Side-chain swaps in a nanobody against a Rhizophagus SAM domain-containing protein

Target sequence, possibly a single domain of the protein: MSSSASTSTDPLFEEVKGYSTEQLITYLQTKIFNFKENDFTILRNQRINGQAIVTMTQKEFSNPPFNFIYELARNLSNLIARLNNQNTSYKCLD

Starting nanobody (VHH) sequence: QVQLQESGGGLVQSGGSLRLSCAASRNISRFFAMGWYRQAPGNQRELVASILDDGFTLYVDSVKGRFTISRDIAENTVYLQMNSLNPEDTAVYYCKGEEEDGGTYYYYWGKGTQVTVSS

Co-folded model of the target and the binder:
């Protein structure tokens, strides 16, 4: 269902989970400002998409093949946690 | 070599609108992504809006609902419609094009256009 809603809401967990690698990279840039171009190259080379990233941990981001610096790995982990919390909150309200 | 040229910047009163244009020297259909970035004095350049070759768009939270990115492949141009401007939108706005060739990623930047929003 296409939506023309102009409200400024963050994408839902299920929307992010469906992102291609390039859609994911675009999304991450709106949330985490300390990404570098090389970090995106790593995500592309490992073919990380939305489905993959929502299951990843800070430890994974800090280790090969990603080797992201601590701040970036923490920011990603926090973002992923917020996305998963959002999904849980909606289920409780139903 | 790809050249990007921004235009449409200027001085506008708070609450006003501007439309930025970014003309490319080559067919923009070769870019998997194009975007608008901005840099205010003393700050790092930050993403404002992005559009992918499949039409997917995203915006930073501070501009959602006010700014619209679009492109016209026939005119080789990407646009940023900026509505409800406020002084915090004051910055140099840069166009970026992203291309992949043979597994290598290339990024092209315009020279920027100044946007100044007065109260």
């Amino acid at each position: 269902m296409s939506s023309s809603a102009s409200t400024s809401t963050d994408p839902l967990f299920e929307e992010v989970k469906g992102y291609s690698t390039e859609q994911l990279i675009t999304y991450l840039q709106t949330k985490i400002f300390n990404f570098k171009e090389n970090d995106f190259t790593i995500l592309r080379n490992q073919r990380i998409n939305g489905q993959a990233i929502v299951t990843m941990t800070q430890k994974e981001f800090s280790n090969p093949p990603f080797n992201f610096i601590y701040e970036l790995a923490r920011n990603l982990s926090n973002l992923i946690a917020r996305l998963n919390n959002q999904n849980t909150s909606y289920k409780c309200l139903d | 070599q790809v050249q990007l040229q921004e235009s449409g910047g200027g001085l506008v009163q708070s609450g006003g609108s501007l439309r930025l244009s970014c003309a490319a020297s080559r067919n923009i259909s070769r870019f998997f992504a194009m975007g608008w970035y901005r840099q205010a004095p003393g700050n790092q350049r930050e993403l404002v809006a992005s559009i992918l070759d499949d039409g997917f768009t995203l915006y930073v939270d501070s501009v959602k609902g006010r700014f619209t990115i679009s492109r016209d492949i026939a005119e080789n141009t990407v646009y940023l419609q900026m509505n409800s401007l406020n002084p915090e939108d004051t910055a140099v706005y840069y166009c970026k094009g992203e291309e992949e060739d043979g597994g290598t990623y290339y990024y092209y930047w315009g020279k920027g256009t100044q946007v100044t929003v007065s109260s």

The site takes in the target's helical residues E22, Q23, T26, Q29, T30, K31, E37 and R44, and its loop residues T9, D10, Y19, F33, N34 and K36. The nanobody meets it with all three CDR loops and part of its framework. Numbering runs sequentially along each chain, without an antibody scheme. However plausible they look, all structures and binding effects here are computed, not measured.

Every swap is in the binder. Each variant is made from the working design, the best so far, and compared with it.

1. What happens when L52H in CDR2 is combined with Y105H in CDR3? The pair is predicted to be very helpful. H52 keeps leucine's packing against the target's E22 and Q23 and adds a hydrogen bond to T26. H105 lies against the target's R44, as tyrosine did, and now hydrogen-bonds to it too. Elsewhere the binder's Q44, L58 and D61 gain contacts, while its F32 and Y107 lose theirs with the target's R44. Histidine can both pack and hydrogen-bond, which plausibly suits these polar patches, but neither swap can be credited alone. Both enter the working design.

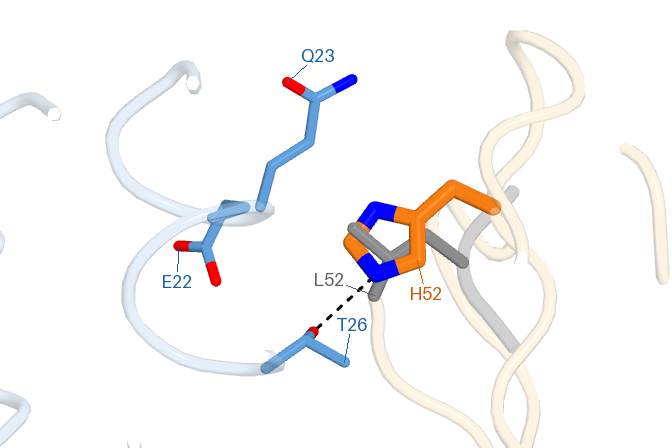
L52H beside the target's E22, Q23 and T26, with the old side chain gray, the new one orange and target residues blue, as in all the close-ups. Only one of the repeated predictions is pictured each time, with dashes for its possible hydrogen bonds; the text goes by what most predictions agree on, which may be fewer bonds.

2. How do S50G and D54F, both in CDR2, fare together? This variant is far inferior by the score, and no reliable binding pose emerges. S50 only grazes the target's T26, whereas D54 hydrogen-bonds to the target's Q23, a bond that phenylalanine's side chain cannot make. That loss is a reasonable suspect, although the pair does not separate the two swaps. Neither is kept.

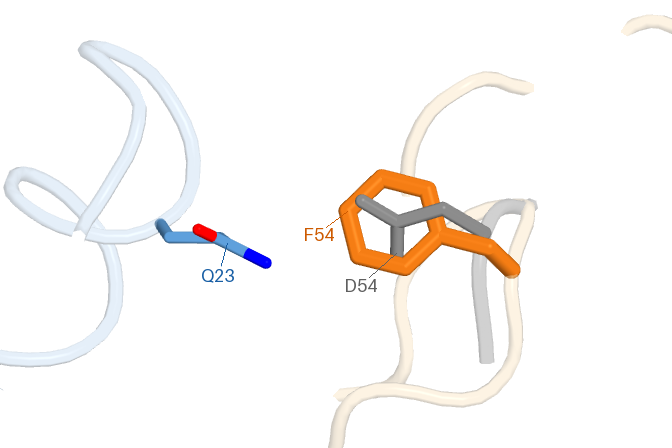
D54F near the target's Q23.

3. What is the effect of L58A in CDR2? It is predicted to be helpful. Leucine packs against the target's T26, Y27 and T30, while alanine only brushes the two threonines. Meanwhile the binder's D61 regains a salt bridge with the target's K31 that it had at the start. Less bulk may let the neighboring framework settle more comfortably against the helix, so more packing at one position need not mean a better design. A58 is carried forward.

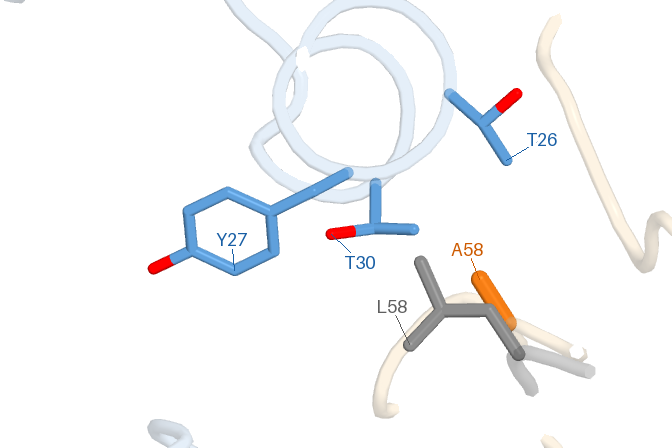
L58A with the target's T26, Y27 and T30.

4. And S50G in CDR2, taken alone? The variant is superior by the score. Glycine, like serine, makes only glancing contact with the target's T26, so the local contacts explain little. Farther off, the binder's E46 and V60 now pack against the target's F33, though its Q44 loses a hydrogen bond to the target's N34 and its K64 comes near the like-charged target K31. Removing the side chain perhaps allows a small adjustment in fit. G50 joins the working design, and the result points to D54F as the trouble in variant 2.

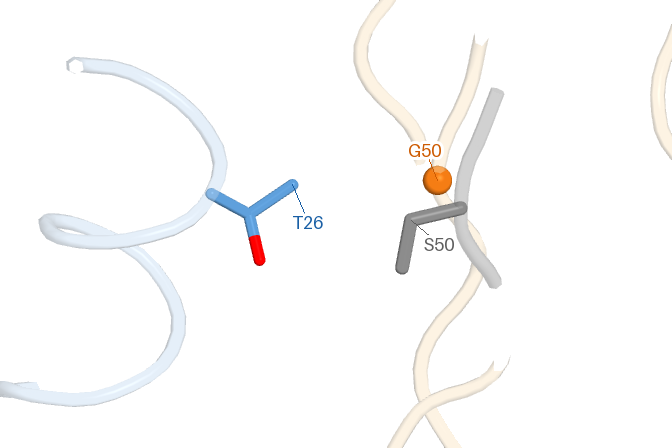
S50G next to the target's T26.

5. Where does Y107H in CDR3 lead? It is predicted to be very harmful, leaving the complex without a dependable pose. The tyrosine rests against the target's E37. Histidine is also aromatic, but its smaller, more polar ring may not supply the same packing surface. The working design keeps Y107.

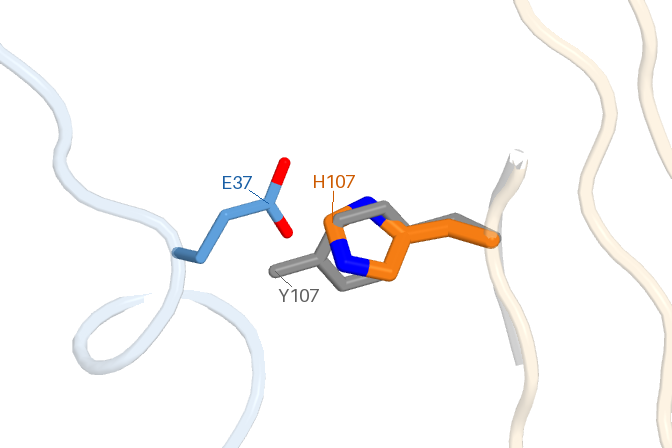
Y107H by the target's E37, with the variant overlaid on the earlier design's pose.

6. What does H52E do in CDR2? By the score it is far inferior, and the binder cannot be placed with confidence. H52 packs against the target's E22, Q23 and T26 and hydrogen-bonds to T26. Glutamate gives up the ring and would bring a negative charge close to E22. Both leucine and histidine are accommodated here, so charge repulsion is a likely cause. H52 stays.

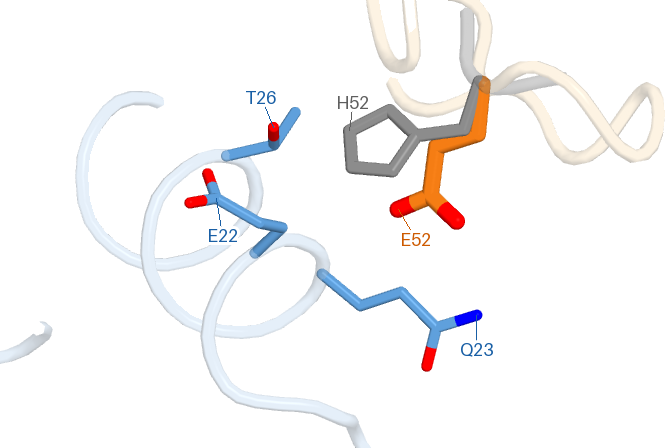
H52E with the target's E22, Q23 and T26, superimposed on the earlier design's pose.

7. What comes of pairing F32S in CDR1 with D54F in CDR2? The prediction is that the pair is very harmful, and no convincing pose is found. Serine removes the ring that lies against the target's E22, and phenylalanine again removes the group that hydrogen-bonds to the target's Q23. Since D54F is already under suspicion, this says little about F32S itself. Both are dropped.

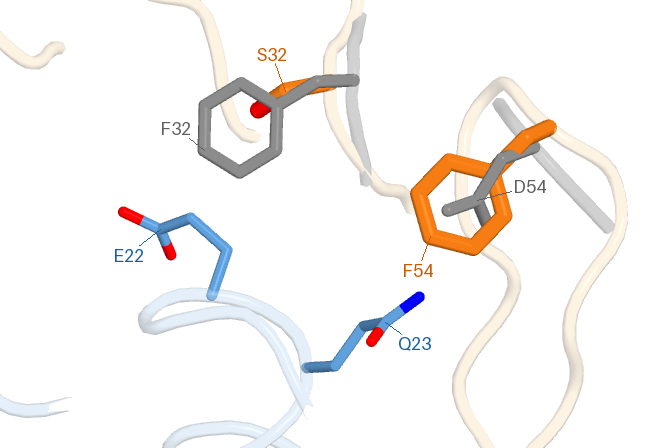
D54F and F32S near the target's E22 and Q23, laid over the earlier design's pose.

8. How does F56L in CDR2 compare? It is far inferior by the score, with no trustworthy pose. F56 packs against the target's Y19, Q23 and T26. Leucine is hydrophobic too, but it is shorter and lacks a flat face, so it probably cannot span the same surface. F56 is retained.

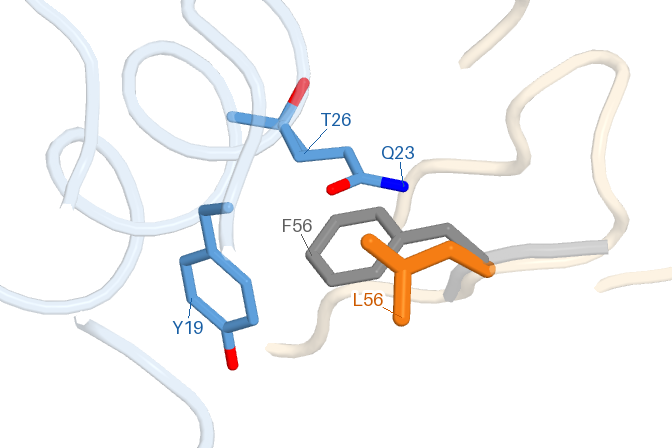
F56L with the target's Y19, Q23 and T26, overlaid on the earlier design's pose.

9. What about H105W in CDR3? This swap is predicted to be very harmful, and the binding pose becomes uncertain. H105 both packs against the target's R44 and hydrogen-bonds to it. Tryptophan often pairs well with arginine, but it lacks histidine's acceptor nitrogen, and its double ring may be too broad for a spot that holds the single ring of tyrosine or histidine. H105 remains.

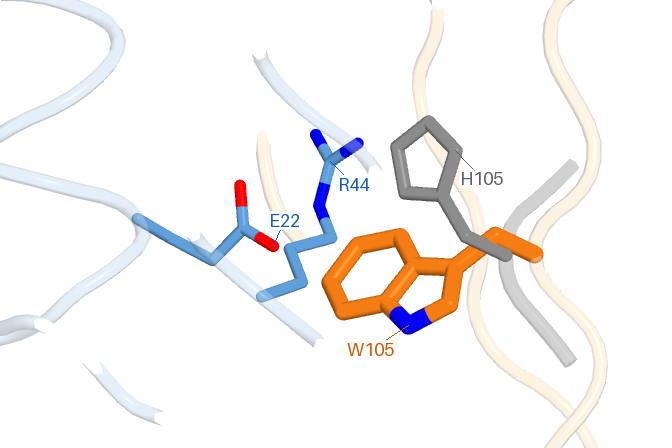
H105W near the target's E22 and R44, shown on the earlier design's pose.

10. What follows from D54M in CDR2? The score makes it far inferior, and no firm pose results. Methionine is flexible and slimmer than phenylalanine, yet it is likewise a poor substitute for aspartate in a hydrogen bond with the target's Q23. This swap comes alone, so it shows directly that position 54 is sensitive. The working design keeps D54.

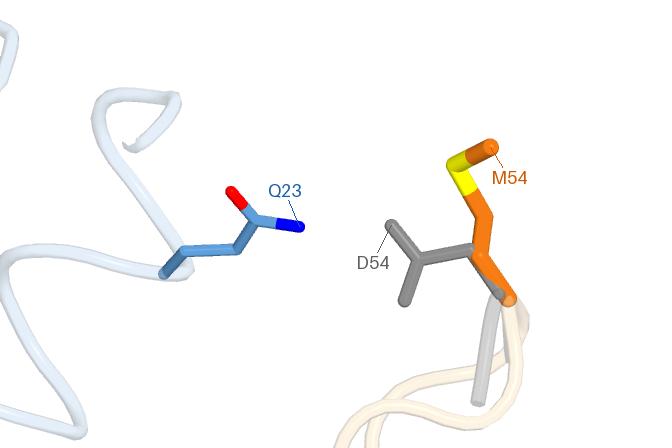
D54M by the target's Q23, superimposed on the earlier design's pose.

11. How does the design respond to F32D in CDR1? The swap is predicted to be very harmful, with no well-defined pose. The phenylalanine ring packs against the target's E22. Aspartate would remove that surface and set one carboxylate near another, and either change could be responsible. As with H52E, an acid beside E22 appears unwelcome. F32 stays.

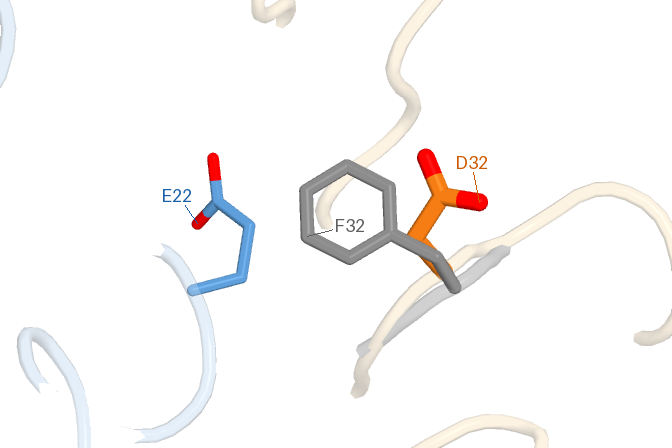
F32D beside the target's E22, laid over the earlier design's pose.

12. What is the outcome of D54T in CDR2? The variant is far inferior by the score. The binder shifts its pose, and T54 holds no lasting contact with the target, where D54 had its hydrogen bond to the target's Q23. Threonine is small and polar, so polarity alone seems insufficient, and aspartate's reach, shape or charge may be needed. The swap is discarded.

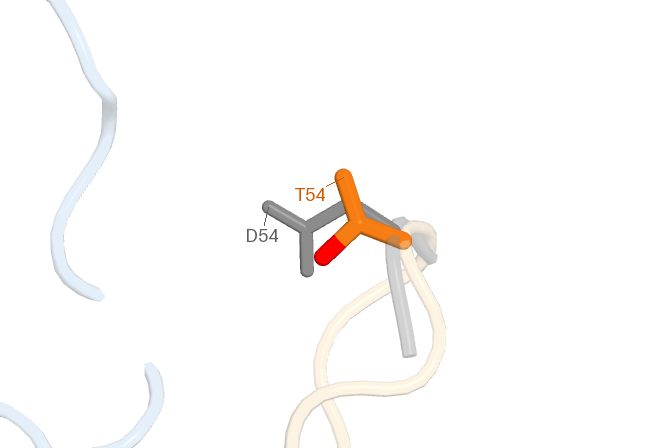
D54T, with the old binder laid onto the new pose and no target residue near enough to draw.

13. What happens with D54P in CDR2 plus E98V in CDR3? Together they are predicted to be very harmful, and the pose is left unresolved. Proline cannot make aspartate's hydrogen bond to the target's Q23, and it constrains the loop backbone. Valine cannot make E98's salt bridge with the target's R44, though it does remove a negative charge from near the target's E22. The change at 54 might be enough by itself, so the cost of E98V is unknown. Neither is adopted.

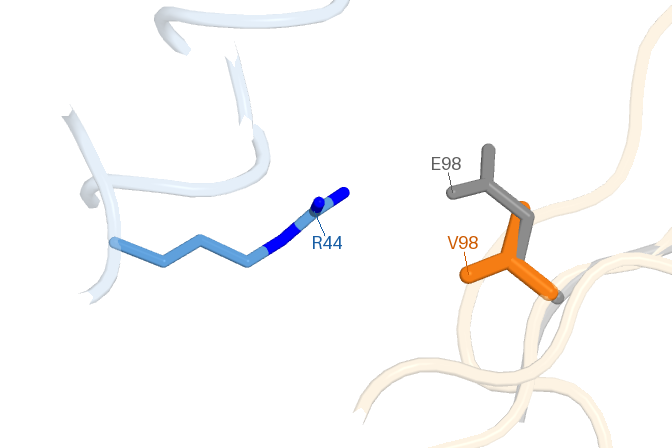
E98V near the target's R44, overlaid on the earlier design's pose.

14. How do A58V in CDR2 and E98Q in CDR3 perform as a pair? They are far inferior by the score. Valine packs against the target's T26, Y27 and T30, much as the original leucine did. Glutamine escapes the like-charge pairing with the target's E22, but trades the salt bridge to R44 for a faint contact. The pose moves, and the binder's F56 loses its packing on the target's T26. Renewed bulk at 58, the missing salt bridge or both could account for this. A58 and E98 stay.

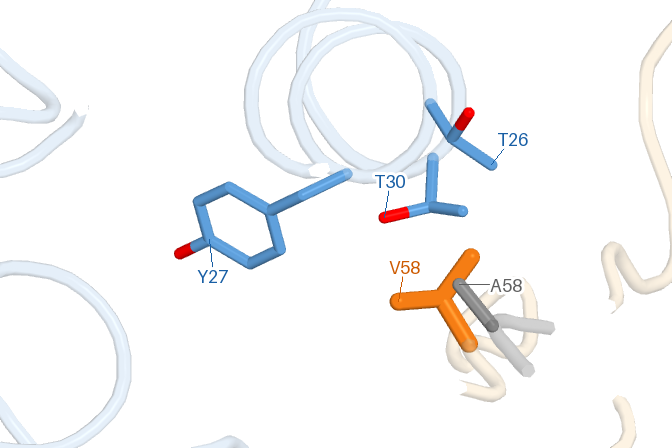
A58V with the target's T26, Y27 and T30.

15. What does K96N in CDR3 bring? It is predicted to be very harmful, and no credible pose is obtained. K96 forms a salt bridge with the target's E37. Asparagine is neutral and much shorter, which suggests that lysine's charge, its reach or both help hold the binder in place. K96 is kept.

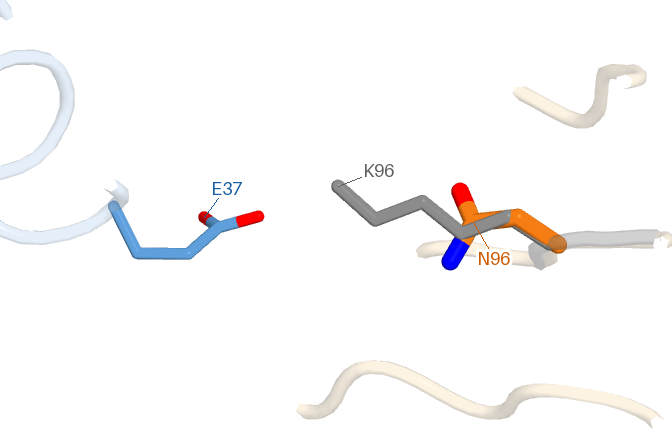
K96N by the target's E37, shown on the earlier design's pose.

16. How does F56Y in CDR2 turn out? Judged by the score it is far inferior, and the binder has no secure placement. Tyrosine retains the ring that packs against the target's Y19, Q23 and T26, adding only a hydroxyl. That group may be crowded or buried without a partner, though the contacts do not settle why the effect is so large. Taken with F56L, this suggests a close fit to phenylalanine, which remains in the working design.

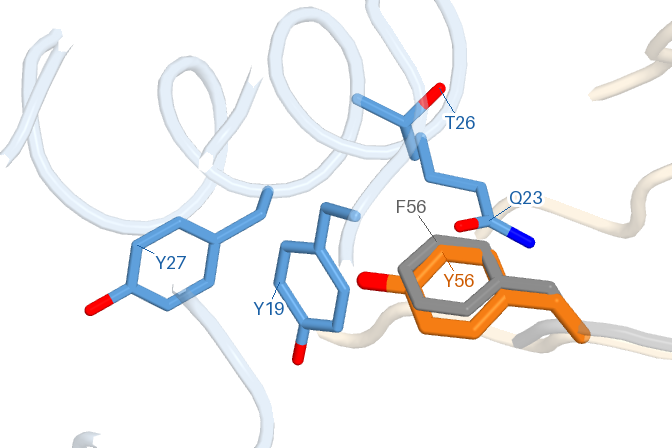
F56Y among the target's Y19, Q23, T26 and Y27, superimposed on the earlier design's pose.

17. How does Y107F in CDR3 turn out? It is predicted to be harmless, leaving the design about level. Phenylalanine packs against the target's E37 just as tyrosine does, and a like-charge approach between the binder's D61 and the target's D10 disappears. Set beside Y107H, this implies that the six-membered ring matters and the hydroxyl is dispensable. With no clear gain, the working design keeps Y107.

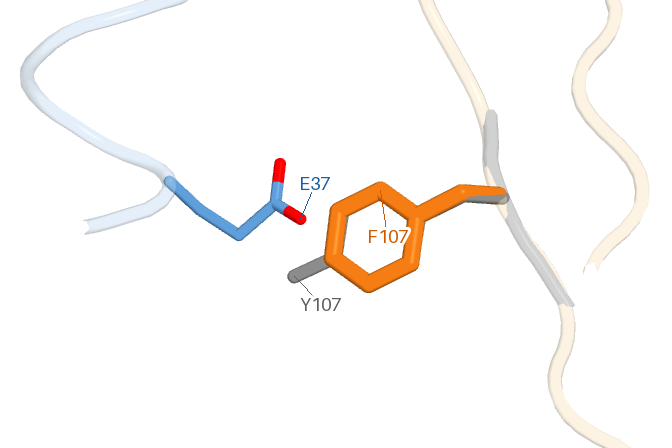
Y107F next to the target's E37.

18. What results from Y59L in CDR2 with H105R in CDR3? The variant is inferior by the score. Position 59 only skims the target's T30 with either side chain. R105 gains a salt bridge to the target's E22 and still packs against R44, but histidine's hydrogen bond there gives way to two neighboring positive charges. The binder's Y107 gains a hydrogen bond to the target's E37, while its E46 and V60 lose their packing on the target's F33, and its L47 on the target's T26. These costs seem to outweigh the new bonds, although neither swap can be blamed separately. Both are left out.

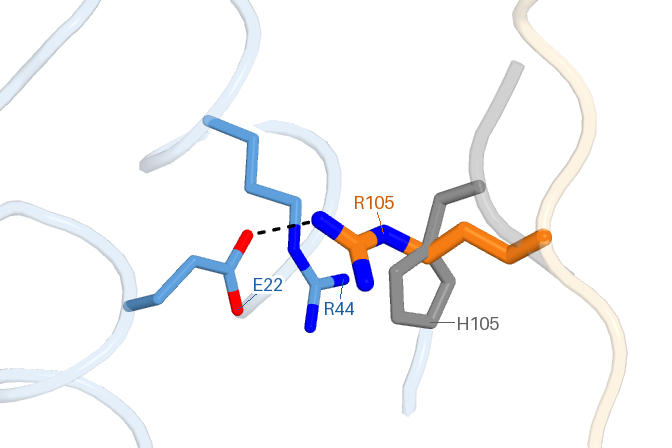
H105R with the target's E22 and R44.

The best design overall is variant 4, which carries S50G, L52H, L58A and Y105H. It is far superior to the start by the score, and its interface is predicted with confidence.

Final sequence: QVQLQESGGGLVQSGGSLRLSCAASRNISRFFAMGWYRQAPGNQRELVAGIHDDGFTAYVDSVKGRFTISRDIAENTVYLQMNSLNPEDTAVYYCKGEEEDGGTHYYYWGKGTQVTVSS

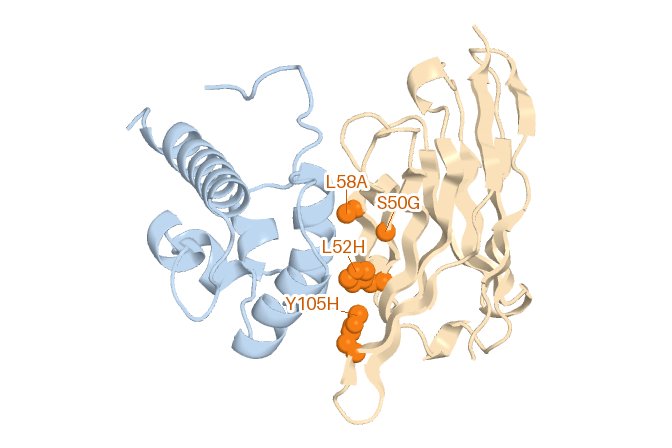
The whole final complex, with the target pale blue, the binder pale orange and side chains that differ from the start as orange spheres.

What does this target want from a binder? Along the helix bearing its E22, Q23 and T26, the predictions favor phenylalanine at binder positions 32 and 56, aspartate at 54 to hydrogen-bond with Q23, and histidine at 52 to pack and bond with T26. Nearby, they favor very small residues, glycine at 50 and alanine at 58.

In CDR3, they favor lysine at 96 and a tyrosine or phenylalanine ring at 107, both facing the target's E37. Glutamate at 98 and histidine at 105 serve the target's R44, although E98 is only ever changed alongside another residue, and the two histidines arrive together.

The framework also contributes in the model, though no swap tests these positions. The binder's Y37 and L47 meet the target's Q29, its E46 and V60 rest on the target's F33, and its D61 and K64 form salt bridges with the target's K31 and D10, respectively.

The predictions argue against acids at binder positions 32 and 52, beside the target's E22, and against giving up D54 or K96. They also disfavor leucine or tyrosine at 56, tryptophan at 105, histidine at 107 and renewed bulk at 58.